User: Which surface does this minibinder cover on its target, an HPr-rel-A system PqqD family peptide chaperone from Hydrogenophaga?

Target: MTLAPGDPFAWVCRRTQALYLRRWPDGGVVYDAADGSLSAISPVAAELIERLLDGRPADAESLARHLLQAPPEAEDVEGVRQHLAQFEHMGFIERVSA

Starting binder: SKEIEKMIEELLEEDKPVEEVAEEIVQYLEERGLTSKQFRAQIIEIVKIAKEIIKKTKDPKKKKEYIRKMNILVRLILGEPQ

In silico complex, binder last:
């Protein structure tokens, strides 16, 4: 169990075979083979997507901790939640219940 | 842009081999001396052009084949190893 008690959601990528990430130091792209979309993304977004492409569920706090290499503050976790909402809107990931 | 559009039409409508088109596109882009951000913008444009042709394609078998070719093209241009 990797979910924090206070976070009602974990996020998972079930589409790891259809999404292709390529990174550069200043950003990246994600190609979605299902609809042929190619999206430009920030370096932070690229790091988060790369972590989620292992197919294991993660919550916002654990992802923020990964990015910071330190315990995150509430603002850091909220920033990650905003990225996760965008990824869900783009169809890259989905919420799963704890 | 018009050069890239012609290359995509050769891939999809004239059945040019996808590997050959990918090499031509990569060479064309490398000759322009693009920054990484500009390169990403060009690949996005390439995908947009291909999607417009696919959208106009009525035959479901051709549509499926064009999508498959586009997926291969994008992976080759982005330089993903096997």
């Amino acid at each position: 169990m990797t979910l924090a008690p206070g976070d009602p959601f974990a996020w998972v990528c079930r589409r790891t075979q259809a999404l292709y990430l390529r990174r550069w130091p200043d950003g990246g792209v994600v190609y979605d083979a299902a609809d042929g979309s190619l999206s430009a993304i920030s370096p932070v977004a690229a790091e988060l997507i790369e972590r989620l492409l292992d197919g294991r569920p993660a919550d916002a706090e654990s992802l923020a901790r990964h990015l910071l290499q330190a315990p995150p503050e509430a603002e850091d976790v909220e920033g990650v939640r905003q990225h996760l909402a965008q990824f869900e809107h783009m169809g890259f990931i989905e919420r799963v219940s704890a | 842009s018009k050069e890239i559009e012609k290359m995509i039409e050769e891939l999809l409508e004239e059945d040019k081999p996808v590997e050959e088109v990918a090499e031509e596109i990569v060479q064309y882009l490398e000759e322009r001396g693009l920054t990484s951000k500009q390169f990403r913008a060009q690949i996005i444009e390439i995908v947009k052009i291909a999607k417009e042709i696919i959208k106009k394609t009525k035959d479901p078998k051709k549509k499926k084949e064009y999508i498959r070719k586009m997926n291969i093209l994008v992976r080759l241009i982005l330089g993903e190893p096997q």

Advisor: Binder helices 3 and 4 cover a face of strands and loops that includes the target's Tyr20, Arg22, Trp24, Val29, Tyr31 and Leu38. All structures and binding effects here are computed, not measured. Each mutant is compared with the parent sequence, the best design so far.

User: What consequence has P81V for target engagement?

Advisor: Probably none, by prediction, so the parent sequence stays. Neither proline nor valine at this binder loop position makes a lasting contact with the target.

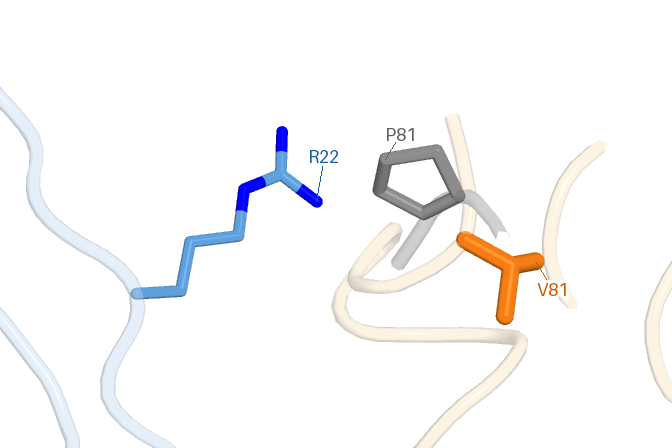
P81V is shown near target Arg22, with the old side chain gray, the new one orange and target residues blue. Dashes in these pictures mark polar contacts in a single prediction; a bond that most other predictions lack is treated as absent in the text.

User: Would I44V compromise the binder's hold?

Advisor: Yes, the predicted hold loosens, so Ile44 stays. Both side chains reach target Leu38 from helix 3, but the smaller valine may fill the space less well.

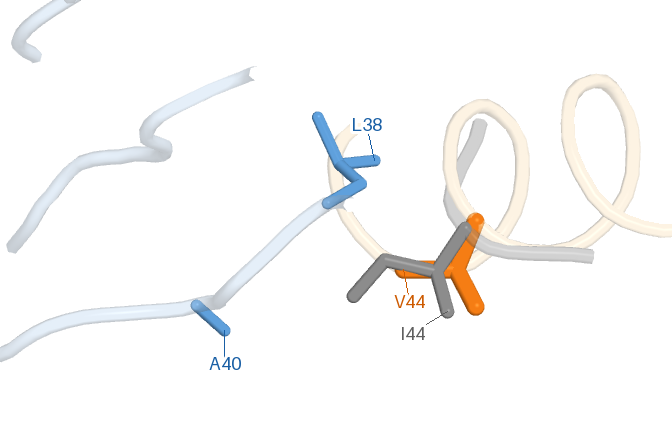
I44V is shown with target Leu38 and Ala40.

User: Does R40M do anything to binding?

Advisor: Yes, it strengthens predicted binding and is carried forward. On helix 3, Arg40 lies against target Trp24, Gly27, Gly28 and Val29 and forms a salt bridge with Asp26. Methionine instead touches target Val29 and Ala40, while binder Val47 gains target Tyr31. The new nonpolar contacts may offset the lost charge pair.

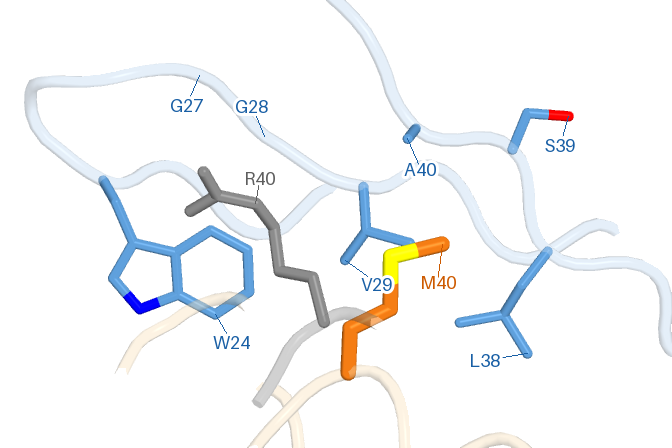
R40M is shown with target residues including Trp24, Val29 and Ala40.

User: In what direction, if any, would F39H move binding?

Advisor: Sharply downward in the prediction, so it is dropped. Phe39 on helix 3 rests against target Arg22 and Trp24, whereas the mutant cannot be placed reliably. Histidine may be too polar for this spot.

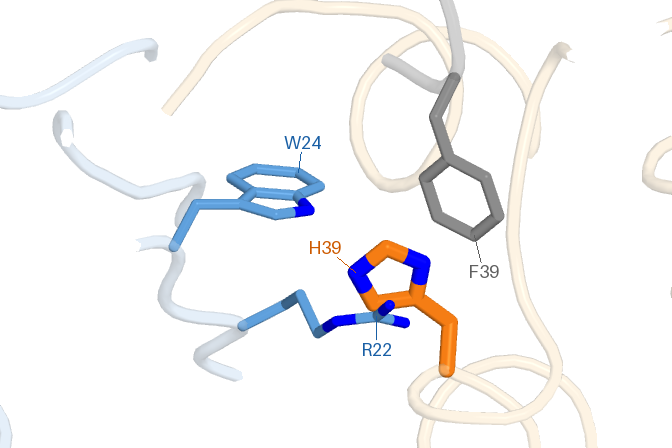
F39H is laid onto the parent's pose beside target Arg22 and Trp24.

User: What does V74M do to affinity?

Advisor: It raises predicted affinity and joins the parent sequence. Both residues touch target Tyr31 from helix 4, but flexible methionine may fit the ring better. Elsewhere, binder Met40 gains target Gly28, while binder Ser36 loses its hydrogen bond to target Asp26 and binder Lys51 loosens from target Asp35 and Gly36.

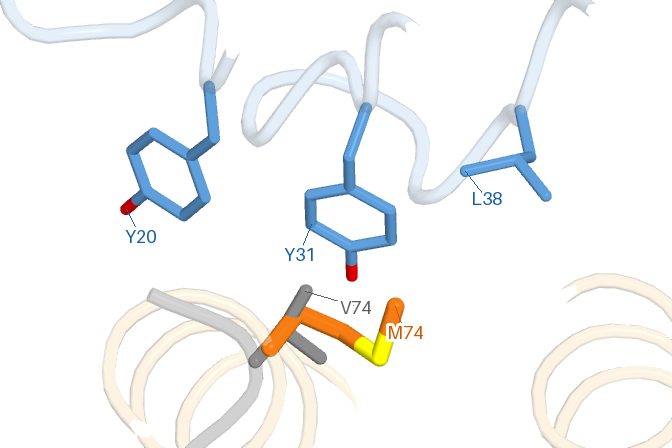
V74M is shown with target Tyr20, Tyr31 and Leu38.

User: Predict the consequence of N71I for engagement.

Advisor: Much weaker engagement is expected, so Asn71 stays. This helix 4 asparagine nestles against target Tyr31 and Ala33, hydrogen bonding to the tyrosine and the alanine's backbone. Isoleucine's side chain cannot form those bonds, which may be why the mutant has no dependable placement.

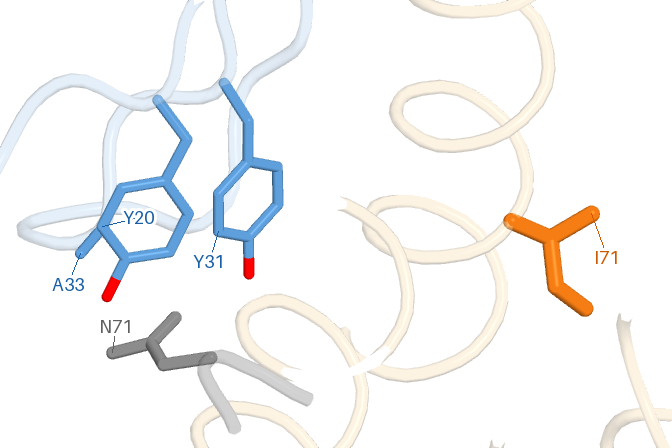
N71I is laid onto the parent's pose beside target Tyr20, Tyr31 and Ala33.

User: Would L78Q loosen the hold?

Advisor: Yes, severely in the prediction, and it is set aside. Leu78 on helix 4 leans on target Arg22 and hydrogen bonds to it through the binder backbone. The mutant's position is uncertain, but glutamine could offer the same backbone, suggesting that leucine's nonpolar side chain matters.

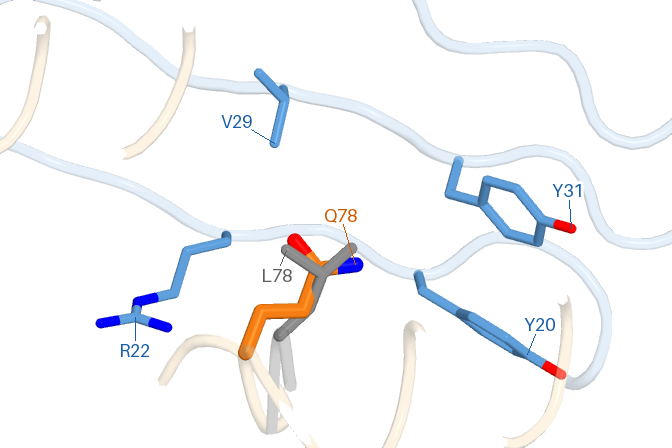
L78Q is laid onto the parent's pose beside target Tyr20, Arg22, Val29 and Tyr31.

User: Does K51T affect binding at all?

Advisor: Not really; it is predicted to be neutral and is not kept. Lys51 on helix 3 only grazes target Asp35, Gly36 and Ser37, and threonine just brushes Gly36. Binder Ile43, Ile67 and Leu78 gain contacts without a net benefit.

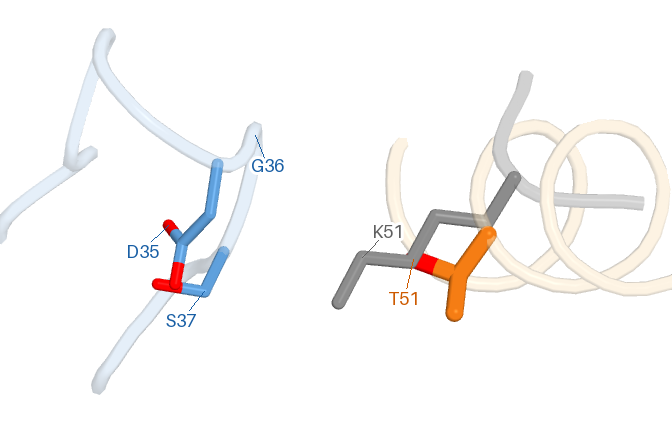
K51T is shown with target Asp35, Gly36 and Ser37.

User: Which way, if any, would I77W move binding?

Advisor: Downward, as modelled, so Ile77 remains. Its backbone, in helix 4, hydrogen bonds to target Arg22, which tryptophan hardly reaches. The bulky ring may disturb the local geometry, although binder Phe39 gains contact with that arginine.

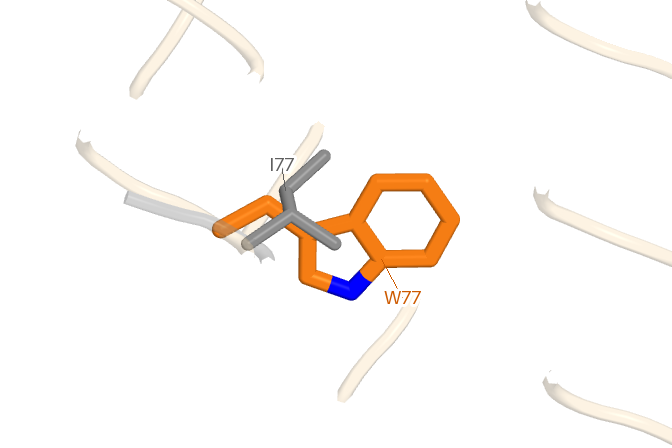
I77W is shown with no target residue close enough to draw.

User: What does M74I do to affinity?

Advisor: It greatly reduces predicted affinity, so Met74 stays. Isoleucine still touches target Tyr31, but binder Met40 loses target Trp24 and Gly28, and binder Ile77 loses its bond to target Arg22, despite some gains elsewhere. Like valine, isoleucine branches near the backbone, which may suit this site poorly.

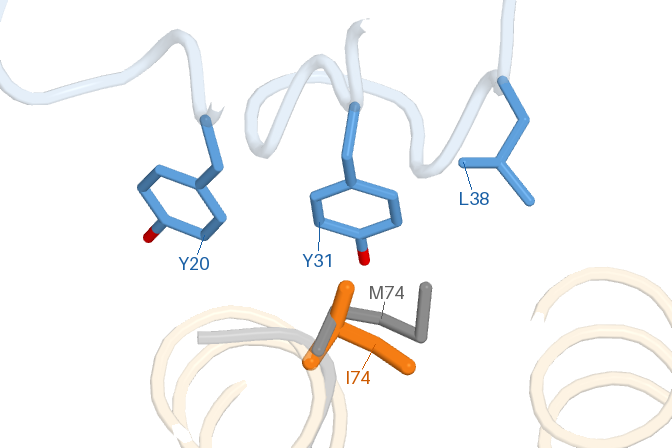
M74I is shown with target Tyr20, Tyr31 and Leu38.

User: What follows for engagement from S36N together with M74Y?

Advisor: Far weaker engagement is predicted, and neither is kept. Ser36 on helix 3 touches target Trp24 and binder Met74 touches target Tyr31, but the double mutant finds no convincing position. Tyrosine might crowd the interface, though neither substitution can be blamed individually.

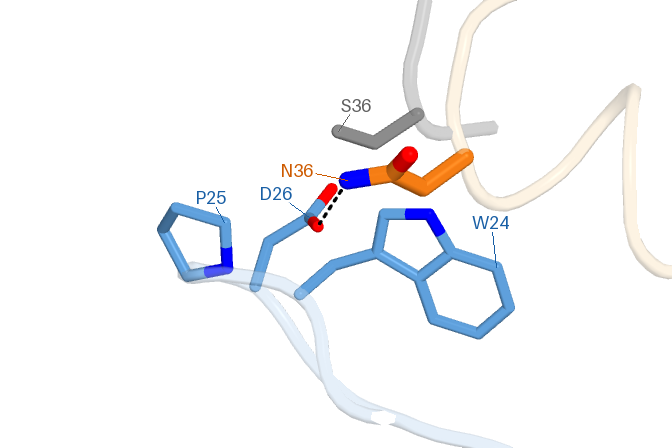
S36N is shown with target Trp24, Pro25 and Asp26.

User: Would F39L compromise the hold?

Advisor: Unlikely; the predicted hold tightens, and Leu39 enters the parent sequence. Leucine keeps phenylalanine's contact with target Trp24, and binder Ile43 now reaches that ring too. Taken with the histidine result, this suggests that nonpolar character matters more here than an aromatic ring.

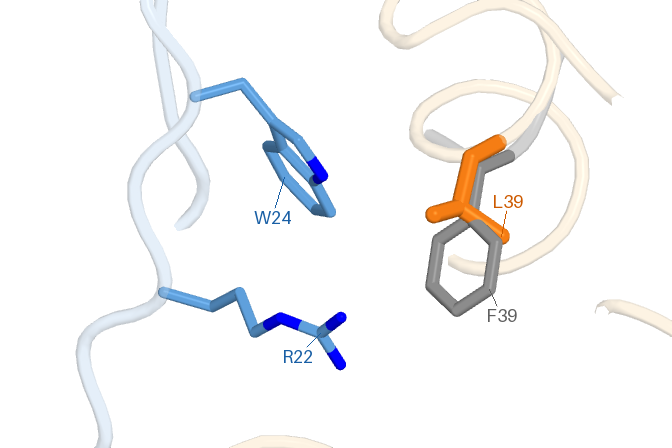
F39L is shown with target Arg22 and Trp24.

User: Does N71D do anything to binding?

Advisor: Yes, it greatly weakens predicted binding and is dropped. Aspartate loses asparagine's hydrogen bonds and only skims target Tyr20, Tyr31 and Ala33. Its shape is similar, so the added charge or missing amide donor is the likely cause.

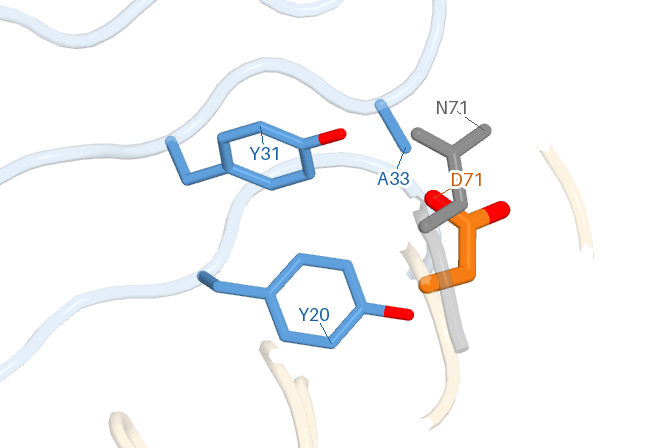
N71D is shown with target Tyr20, Tyr31 and Ala33.

User: In what direction, if any, would I77D move binding?

Advisor: Steeply downward, by prediction, so Ile77 stays. Its backbone bond to target Arg22 fades to a slight touch, and binder Ile43 loses target Leu38, although the backbones of binder Met74 and Leu76 pick up the arginine. Ile77 may help position the helices, a job that suits neither aspartate nor tryptophan.

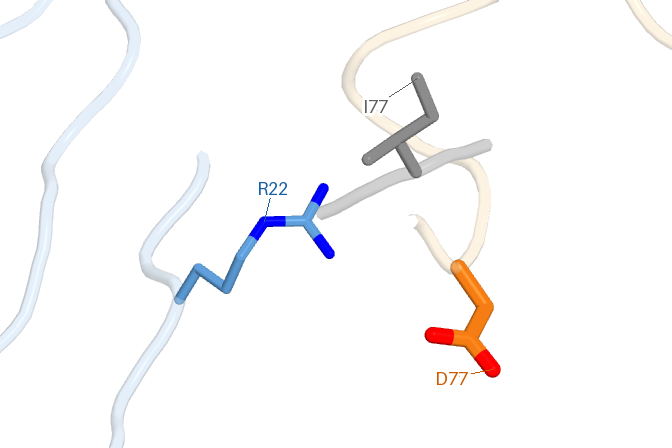
I77D is shown with target Arg22.

User: What does N71Y do to affinity?

Advisor: It sharply reduces expected affinity and is not kept. No trustworthy arrangement emerges for the mutant. Tyrosine is probably too large to reproduce asparagine's bonds to target Tyr31 and Ala33.

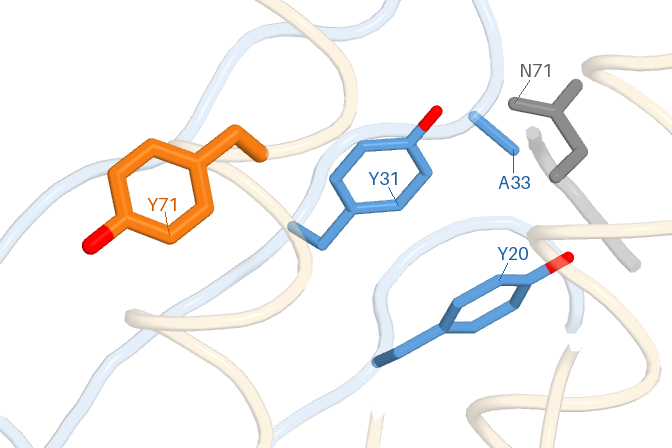
N71Y is laid onto the parent's pose beside target Tyr20, Tyr31 and Ala33.

User: Predict the consequence of M40R with P81V.

Advisor: Stronger engagement is predicted, and both are carried forward. Arg40 keeps methionine's contacts with target Trp24, Gly28 and Val29, adding Gly27 and the Asp26 salt bridge. Unlike proline, Val81 bonds through its backbone to target Arg22, as do binder Leu78 and Gln82, while Ile77 lets go. Binder Ser36 regains its bond to target Asp26.

Earlier, P81V alone is neutral and methionine beats arginine, so the benefit seems to depend on the pairing or on the intervening substitutions. Neither earns the credit alone.

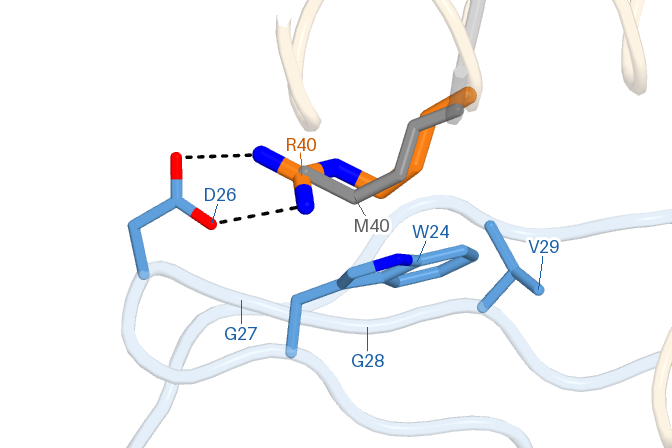
M40R is shown with target Trp24, Asp26, Gly27, Gly28 and Val29.

User: Which design ranks best overall?

Advisor: That last mutant, with a confidently modelled interface and far better predicted binding than the start. It differs from the start by F39L, V74M and P81V.

Final binder: SKEIEKMIEELLEEDKPVEEVAEEIVQYLEERGLTSKQLRAQIIEIVKIAKEIIKKTKDPKKKKEYIRKMNILMRLILGEVQ

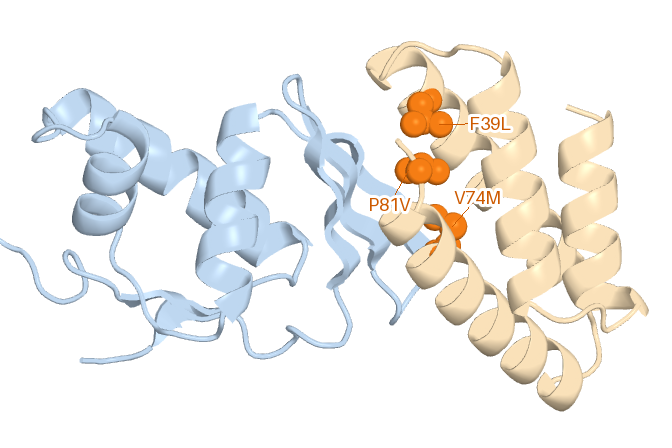
The final complex is shown with the target pale blue, the binder pale orange and the side chains that differ from the start as orange spheres.

User: What does this target want from a binder?

Advisor: On helix 3, the predictions favor nonpolar side chains over target Trp24 and Leu38: leucine at binder position 39 and isoleucine rather than valine at 44, alongside Ile43 and Val47. Binder position 40 depends on context, with arginine pairing with target Asp26 in the best design.

On helix 4, they favor Asn71 for hydrogen bonds to target Tyr31 and Ala33, flexible Met74 against that tyrosine, and Leu78 against target Tyr20, Arg22 and Val29. Backbone groups near the binder's end also hold that arginine.

They disfavor histidine at binder position 39, isoleucine, aspartate or tyrosine at 71, branching near the backbone at 74, tryptophan or aspartate at 77, and glutamine at 78.